Designing a minibinder against a bacterial glyoxalase

Target sequence: MIAGLHHVQITIPTGTEEEAINFYCNCLQLSLEPRPDSLADRGGFWLNAGDRNIHVGVEDGINRHASKAHVAYRVFNLETCRKQLESQQVETLAGVSIPGVKRLECRDPFGNRVELVEDPRMG

Starting binder: GNPPPPPSPPARRRRARRQLRVLLRMLRRAIRMLRRFKREAARARRKGRSRRAQRLLALEVVAAARRVLNLLAMIMEVLREMANHQ

Backbone model:
Amino acid sequence: MIAGLHHVQITIPTGTEEEAINFYCNCLQLSLEPRPDSLADRGGFWLNAGDRNIHVGVEDGINRHASKAHVAYRVFNLETCRKQLESQQVETLAGVSIPGVKRLECRDPFGNRVELVEDPRMG
Amino acid sequence: GNPPPPPSPPARRRRARRQLRVLLRMLRRAIRMLRRFKREAARARRKGRSRRAQRLLALEVVAAARRVLNLLAMIMEVLREMANHQ
């Protein structure tokens, strides 16, 4: 019986960790999560996205721009996130309208689809 | 249905205090992570880990430090807003 989400994995091309860290940590303001020593020599890194972690692995030969698969992140204020993304020259899209939901979409530098959904509990 | 009215001044102050508590918790964790990444970077150098592993840890130290600075900036903004509503 599934008890809930434990973590999510996304992938980036081999050797692109610096650009990925800049996007997910500097632009999206996610924090790094240390990995166990058993993974010390593997590419990639871990992120903390609140109560769940994101594992960033390395994978080549993937057409990410063609994929609909993505992670949706909760944000405190969508407009603040949009301004930060635009200040870093990241195009944002409103996406399909969902009643009662404030959201936007973008792509990371490698084509991974990213969705941001406002959580009104901090408002 | 009608949109809710904007928050009152006392409600804005309560929201700011909640935000400050959250940011302070995030800051304490960010400092702990920065220290841990610095220790791991030093350990990687002592153990002679690959240049790639050492470079990644160096990037992680820089990103962890930037996070501490960004959280401090957010805290200062909340404090400034609270002072303007005194």

All structures and binding effects described here come from computation rather than experiment.

Problem. What do the binder replacements Arg49→Gln, in the loop between its helices, and Arg67→Ile, in helix 2, do to the starting design?

Solution. They are predicted to impair binding severely. Position 49 loses its salt bridge to target Asp41. Ile67 rests against target Cys25 but cannot make arginine's hydrogen bond to the target Gln29 backbone. These polar losses may explain the drop, and the starting design stays.

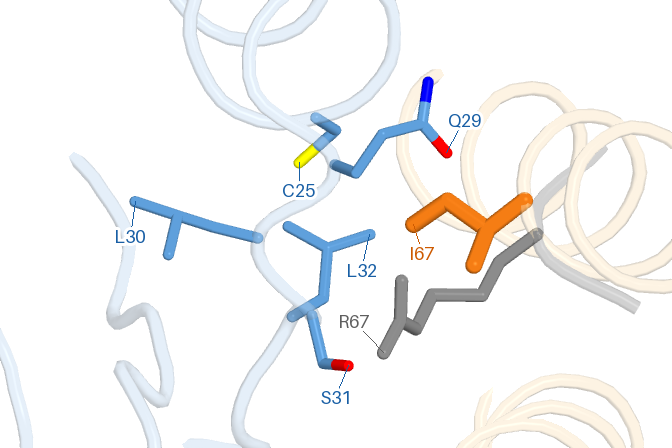
Arg67→Ile beside target Cys25 and Gln29 to Leu32, with the old side chain gray, the new one orange and the target's residues blue. These views use one predicted model apiece and draw its polar contacts as dashes; some don't hold up in repeat predictions, and the text doesn't count them.

Problem. How does a candidate with Arg36→Glu in helix 1 and Leu56→Arg in helix 2 fare?

Solution. Predicted binding is reduced. Arg36 lay against target Pro34 and Leu56 against target Glu17. Neither new residue keeps a steady contact, and the binder docks differently, so an arginine near Glu17 does not guarantee a salt bridge.

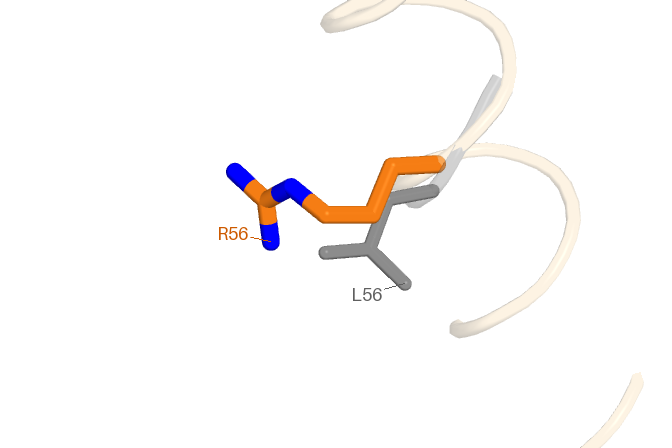
Leu56→Arg, with the old binder laid onto the new pose and no target residue near enough to draw.

Problem. What happens with Pro4→Asn near the N-terminus, together with Leu59→Val and Arg67→Ile in helix 2?

Solution. This candidate is predicted to bind more weakly. Position 4 is away from the target either way, and Val59 keeps target Glu18 while adding Ile21. The likelier costs are position 67's hydrogen bond to target Gln29 and binder Arg66's contact with target Asn26, both lost.

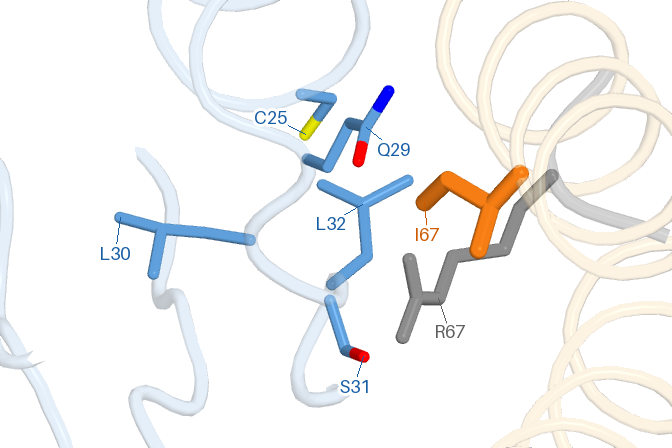
Arg67→Ile with target Cys25, Gln29, Leu30, Ser31 and Leu32.

Problem. What is the effect of Phe37→Leu in helix 1 with Leu59→Val and Glu60→Leu in helix 2?

Solution. The calculation strongly disfavors them. It finds no reliable binding arrangement, so the new contacts are unknown. Phe37 had spanned target Leu32 and Pro34, and losing that broad hydrophobic ring is a plausible cause, though positions 59 and 60 also touched the target.

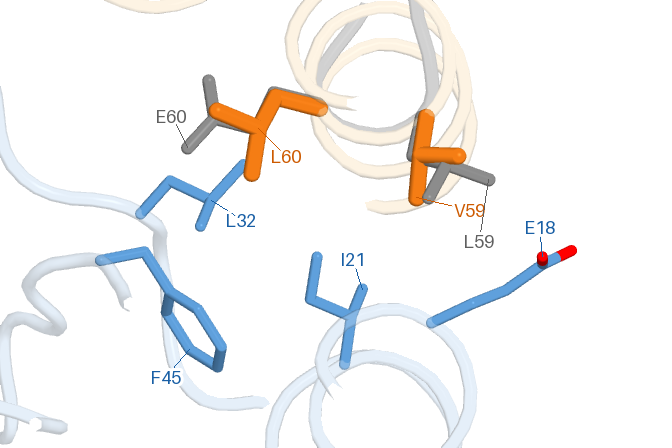
Glu60→Leu and Leu59→Val with target Glu18, Ile21, Leu32 and Phe45.

Problem. How do Arg52→Lys, Leu59→Val and Asn70→Gln, all in helix 2, affect binding?

Solution. The combination is predicted to be deleterious. Lys52 keeps the charge but not the salt bridge to target Glu17, perhaps because it is shorter. Gln70 moves its hydrogen bond from target Gln29 to Asn26, and Val59's added contact with target Ile21 does not appear to compensate.

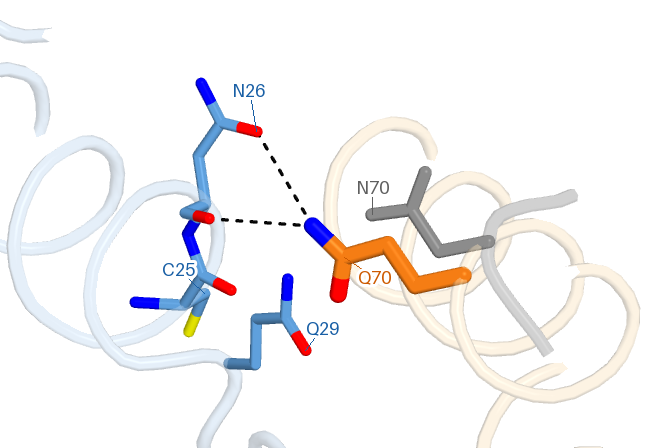
Asn70→Gln with target Cys25, Asn26 and Gln29.

Problem. What about Met26→Gln and Glu40→Gln in helix 1, combined with Leu59→Val?

Solution. These are predicted to improve binding. Glu40 had no steady partner, whereas Gln40 hydrogen bonds to target Asp37 and the backbone of Arg35. A neutral amide that can donate hydrogen bonds probably suits this acidic loop better than a carboxylate. Gln26 makes no lasting contact, and Val59 still meets target Glu18. All three carry forward into the new best design so far.

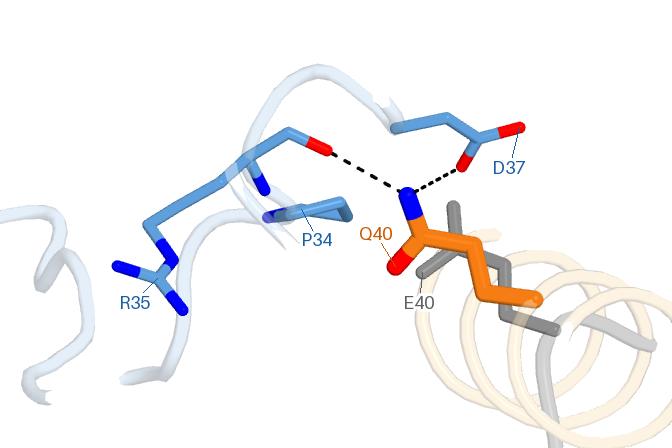
Glu40→Gln with target Pro34, Arg35 and Asp37.

Problem. What do Gln19→Glu, Ala30→Gln and Met33→Ala, all in helix 1, do to this design?

Solution. Predicted binding is improved. Gln30 reaches where alanine could not, hydrogen bonding to target Ser31 and the Leu32 backbone. Ala33 retains the contact with target Pro34, while Glu19 and the unchanged binder Val22 now meet target Phe76. The smaller residue at 33 may let the helix settle closer, though no replacement is tested alone. This candidate becomes the best design so far.

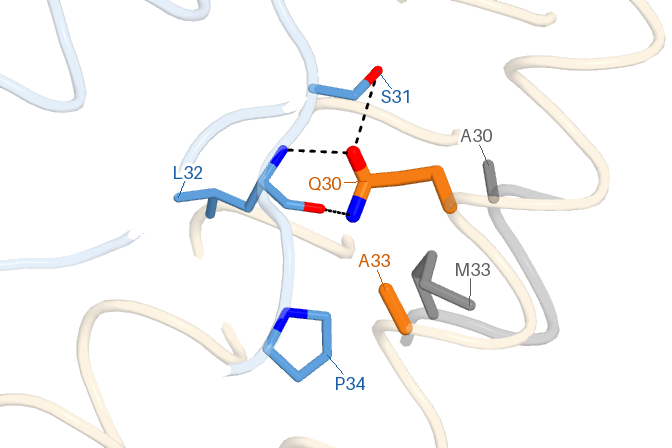
Met33→Ala and Ala30→Gln with target Ser31, Leu32 and Pro34.

Problem. How does Arg25→Thr in helix 1 fare with Ala53→Asp and Arg67→His in helix 2?

Solution. The set is predicted to be neutral and is not kept. Position 25 is off the interface, and 53 only skims target Ala40 and Asp41. His67 preserves hydrogen bonds to target Leu30 and Ser31. Binder Arg49 loses its salt bridge to target Asp41 without evident net cost.

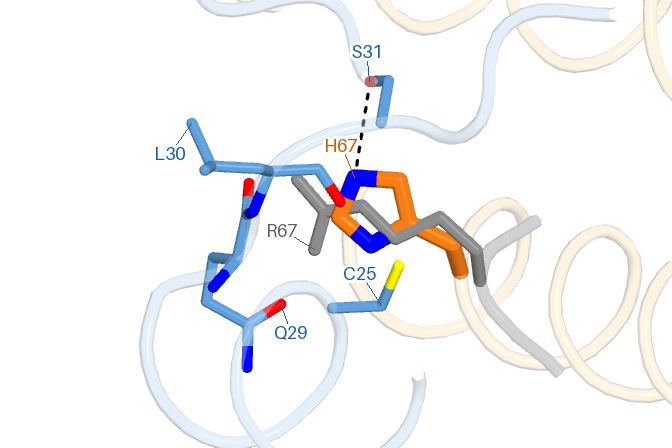
Arg67→His with target Cys25, Gln29, Leu30 and Ser31.

Problem. What follows from Arg29→Leu in helix 1, plus Leu56→Met and Arg67→Ser?

Solution. Predicted binding is essentially unchanged, so the best design so far stands. Met56 takes over leucine's contact with target Glu17. Yet Leu29 gives up a salt bridge to target Glu33, and Ser67 loses arginine's hydrogen bonds to target Gln29, Leu30 and Ser31. The contacts do not explain why this costs so little.

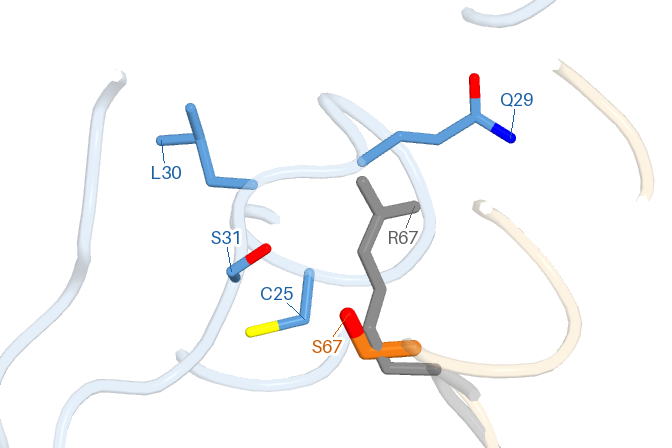
Arg67→Ser with target Cys25, Gln29, Leu30 and Ser31.

Problem. What is the result of Arg25→His and Arg49→Met, with Met74→Phe in helix 2?

Solution. The calculation neither favors nor disfavors them, and they are set aside. Met49 cannot form a salt bridge but still lies along target Ala40 and Asp41, suggesting that reach may matter more than charge here. Phe74 makes fuller contact with target Gln29, and His25 stays clear of the target.

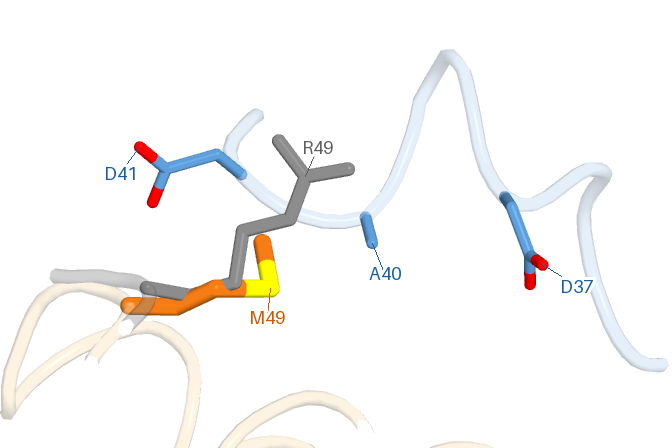
Arg49→Met with target Asp37, Ala40 and Asp41.

Problem. How does the binder respond to Arg36→Trp and Phe37→Ile in helix 1 and Ala63→Leu in helix 2?

Solution. It is predicted to bind far more weakly. Trp36 stays against target Pro34, but Ile37 keeps only target Leu32, and Leu63 loses alanine's light contact with target Ile21 and Leu32. The binder shifts, breaking its Gln30 hydrogen bond to target Ser31. Reshaping these hydrophobic contacts probably spoils the fit.

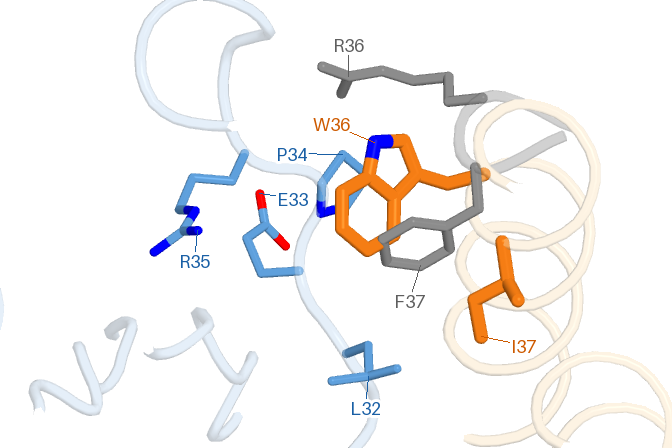
Phe37→Ile and Arg36→Trp with target Leu32, Glu33, Pro34 and Arg35.

Problem. What do Arg15→Lys and Arg18→Lys in helix 1 do alongside Arg52→Glu?

Solution. Their predicted effect is neutral, and they are not adopted. Lys15 gains a salt bridge to target Glu118 and a hydrogen bond to the Phe76 backbone, while Lys18 swaps target Pro120 for Gly123 as its backbone partner. Arg52 had already lost its salt bridge to target Glu17, which may be why charge reversal is tolerated.

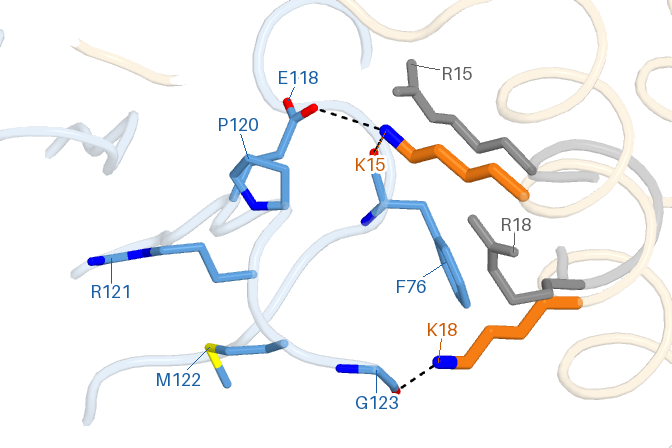
Arg18→Lys and Arg15→Lys with target Phe76, Glu118 and Pro120 to Gly123.

Problem. What is the effect of Arg15→Leu, Gln30→Val and Arg67→Leu?

Solution. They are predicted to impair binding. Leu15 loses a slight contact with target Phe76 and Pro120, and the nonpolar Val30 and Leu67 cannot hydrogen bond to the target's Gln29 to Leu32 stretch. Since serine was tolerated at 67, losing Gln30 is the stronger suspect.

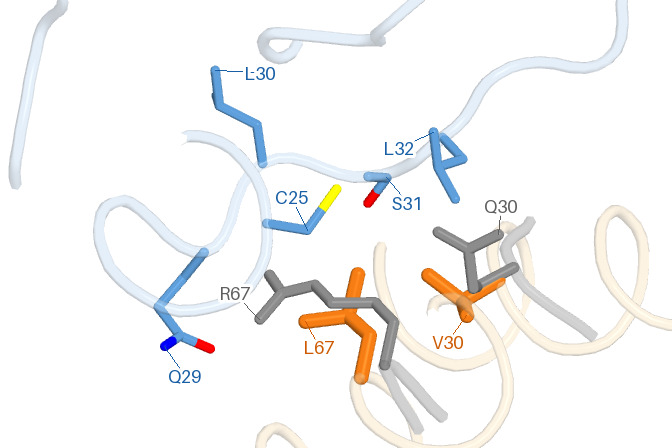
Arg67→Leu and Gln30→Val with target Cys25 and Gln29 to Leu32.

Problem. How do Glu19→Gln and Glu60→Ser affect the design?

Solution. Predicted binding is about the same, and neither is kept. Gln19 meets target Phe76 as glutamate did, and Ser60, like Glu60, only brushes target Ile21 and Leu32. Neither negative charge seems to contribute much.

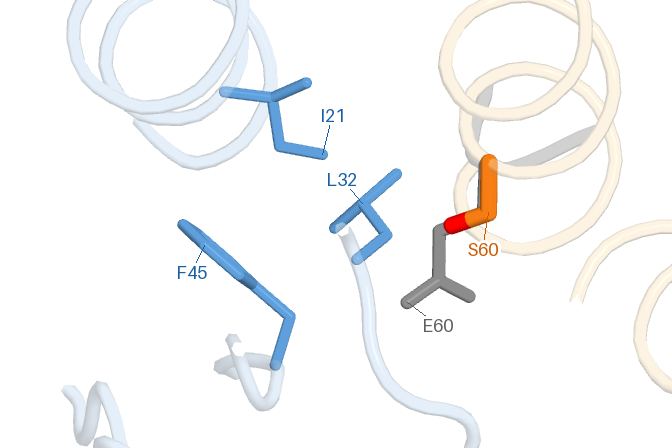
Glu60→Ser with target Ile21, Leu32 and Phe45.

Problem. What happens with Arg29→Gln, Glu60→Asn and Ala63→Arg?

Solution. This candidate is strongly disfavored by the calculation. Position 29 loses its salt bridge to target Glu33, though that was tolerated with leucine, and Asn60 hardly reaches target Leu32. Arg63 puts a large charged group against hydrophobic target Ile21 and Leu32. It may wedge helix 2 away, since binder Leu56 and Val59 lose target Glu17 and Glu18.

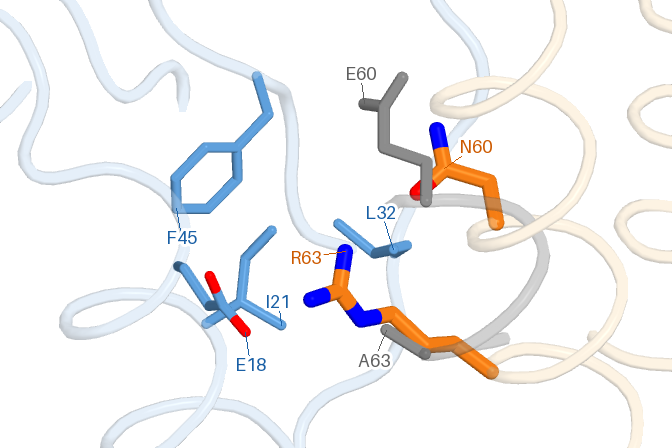
Ala63→Arg and Glu60→Asn with target Glu18, Ile21, Leu32 and Phe45.

Problem. How does a candidate carrying Arg15→Glu, Ala33→Met and Arg49→Ser fare?

Solution. Predicted binding is sharply reduced. Glu15 makes no steady contact and may be repelled by target Glu118. The short Ser49 loses target Ala40 and Asp41, and Met33 restores bulk against target Pro34. Any of the three could contribute.

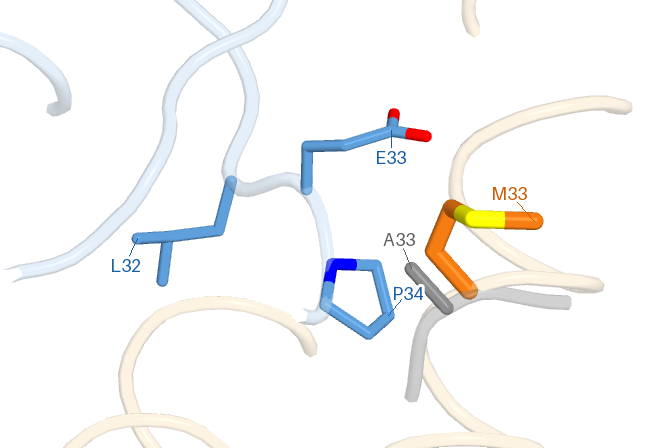
Ala33→Met with target Leu32, Glu33 and Pro34.

Problem. What do Val22→Phe in helix 1 and Glu60→Leu in helix 2 do?

Solution. The pair is predicted to be beneficial. Phe22 keeps target Phe76 and extends to Gly50. Leu60 nestles against target Ile21 and Leu32, which glutamate only grazed. Both probably bury more nonpolar surface, and they carry forward as the best design so far. Leu60 also appeared in the candidate with no reliable arrangement, which adds to the suspicion of Phe37→Leu there.

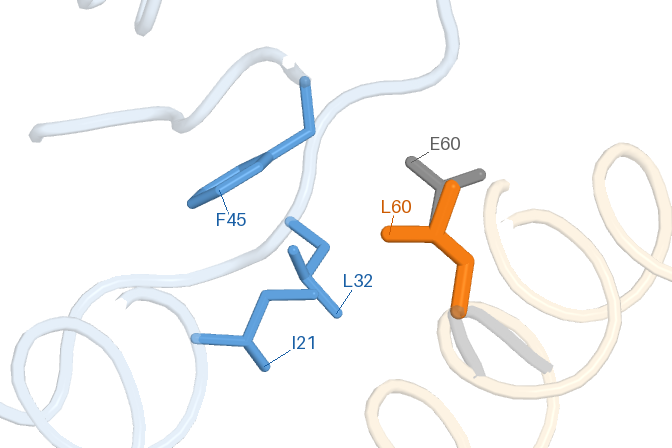
Glu60→Leu with target Ile21, Leu32 and Phe45.

Problem. What is the result of Arg36→Gln with Leu56→Phe?

Solution. They are predicted to be neutral and are left out. Gln36 lies against target Pro34 as arginine did, so that contact seems to need no charge. Phe56 keeps target Glu17 and adds Ile21 and Phe45, but the wider contact brings no computed gain.

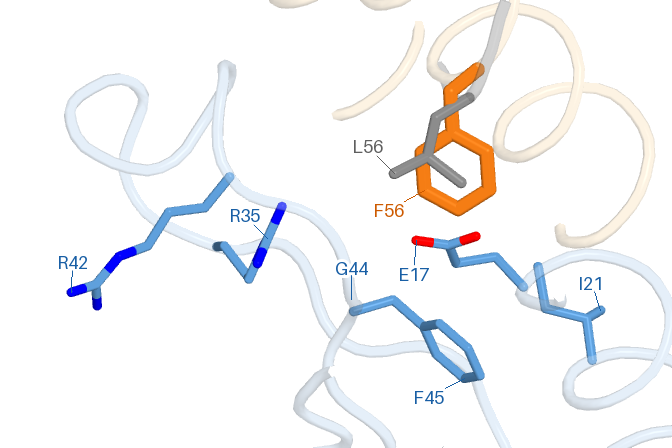
Leu56→Phe with target Glu17, Ile21, Arg35, Arg42, Gly44 and Phe45.

Problem. How do Arg15→His, Arg67→Ile and Met74→Asn affect binding?

Solution. Predicted binding is effectively unchanged, so they are not retained. His15 keeps the hydrogen bond to the target Phe76 backbone but loses the Glu118 salt bridge that Arg15 now makes. Ile67 trades arginine's hydrogen bonds for packing against target Cys25, Ser31 and Leu32, while Asn74 hydrogen bonds to target Gln29. The earlier setbacks with Ile67 therefore seem to depend on context.

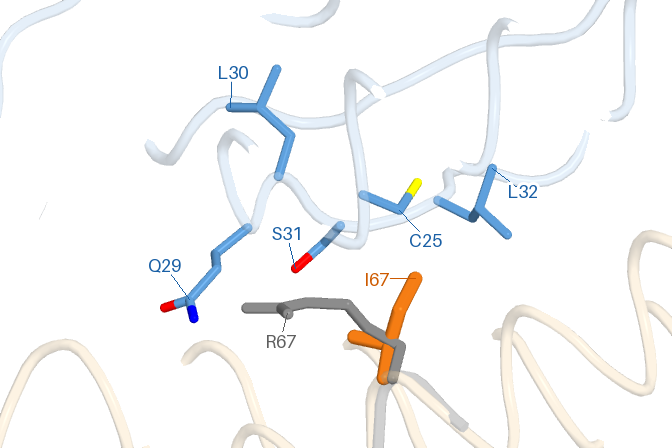
Arg67→Ile with target Cys25, Gln29, Leu30, Ser31 and Leu32.

The overall best design is the candidate that introduced Phe22 and Leu60, and it also carries Glu19, Gln26, Gln30, Ala33, Gln40 and Val59. It is predicted to bind far more tightly than the starting design, with a confidently modelled interface.

Its sequence is: GNPPPPPSPPARRRRARRELRFLLRQLRRQIRALRRFKRQAARARRKGRSRRAQRLLAVLVVAAARRVLNLLAMIMEVLREMANHQ

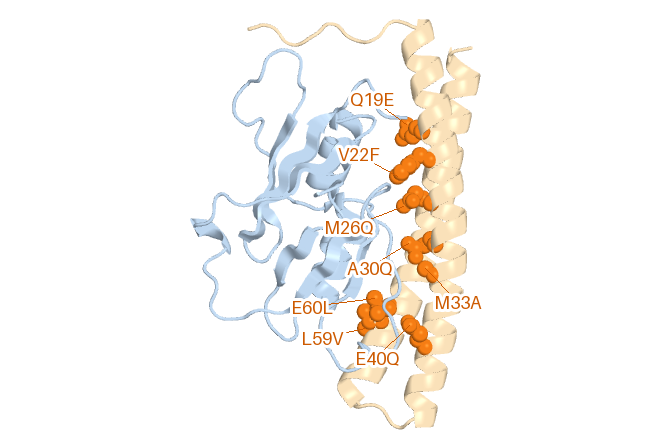
The whole final complex, with the target pale blue, the binder pale orange and the side chains that differ from the start as orange spheres.

The predictions favor a binder that covers the target's hydrophobic Ile21, Leu32 and Pro34, using an aromatic ring at binder position 37, leucine at 60 and small residues at 33 and 63. They also favor phenylalanine at 22 against target Phe76 and a hydrophobic residue at 56. The polar surface is matched by glutamines, with binder Gln30 at target Ser31 and the Leu32 backbone, and binder Gln40 at target Arg35 and Asp37. A long side chain at 49 should reach target Asp41, and a basic residue or histidine suits 15. Binder Arg29 and Arg67 make polar contacts but appear replaceable.

The calculation disfavors candidates that lose Phe37, enlarge Ala63, make position 30 nonpolar, put glutamine or serine at 49, place glutamate at 15 or 36, or place arginine at 56. Because replacements always came in groups, each of these preferences remains an inference.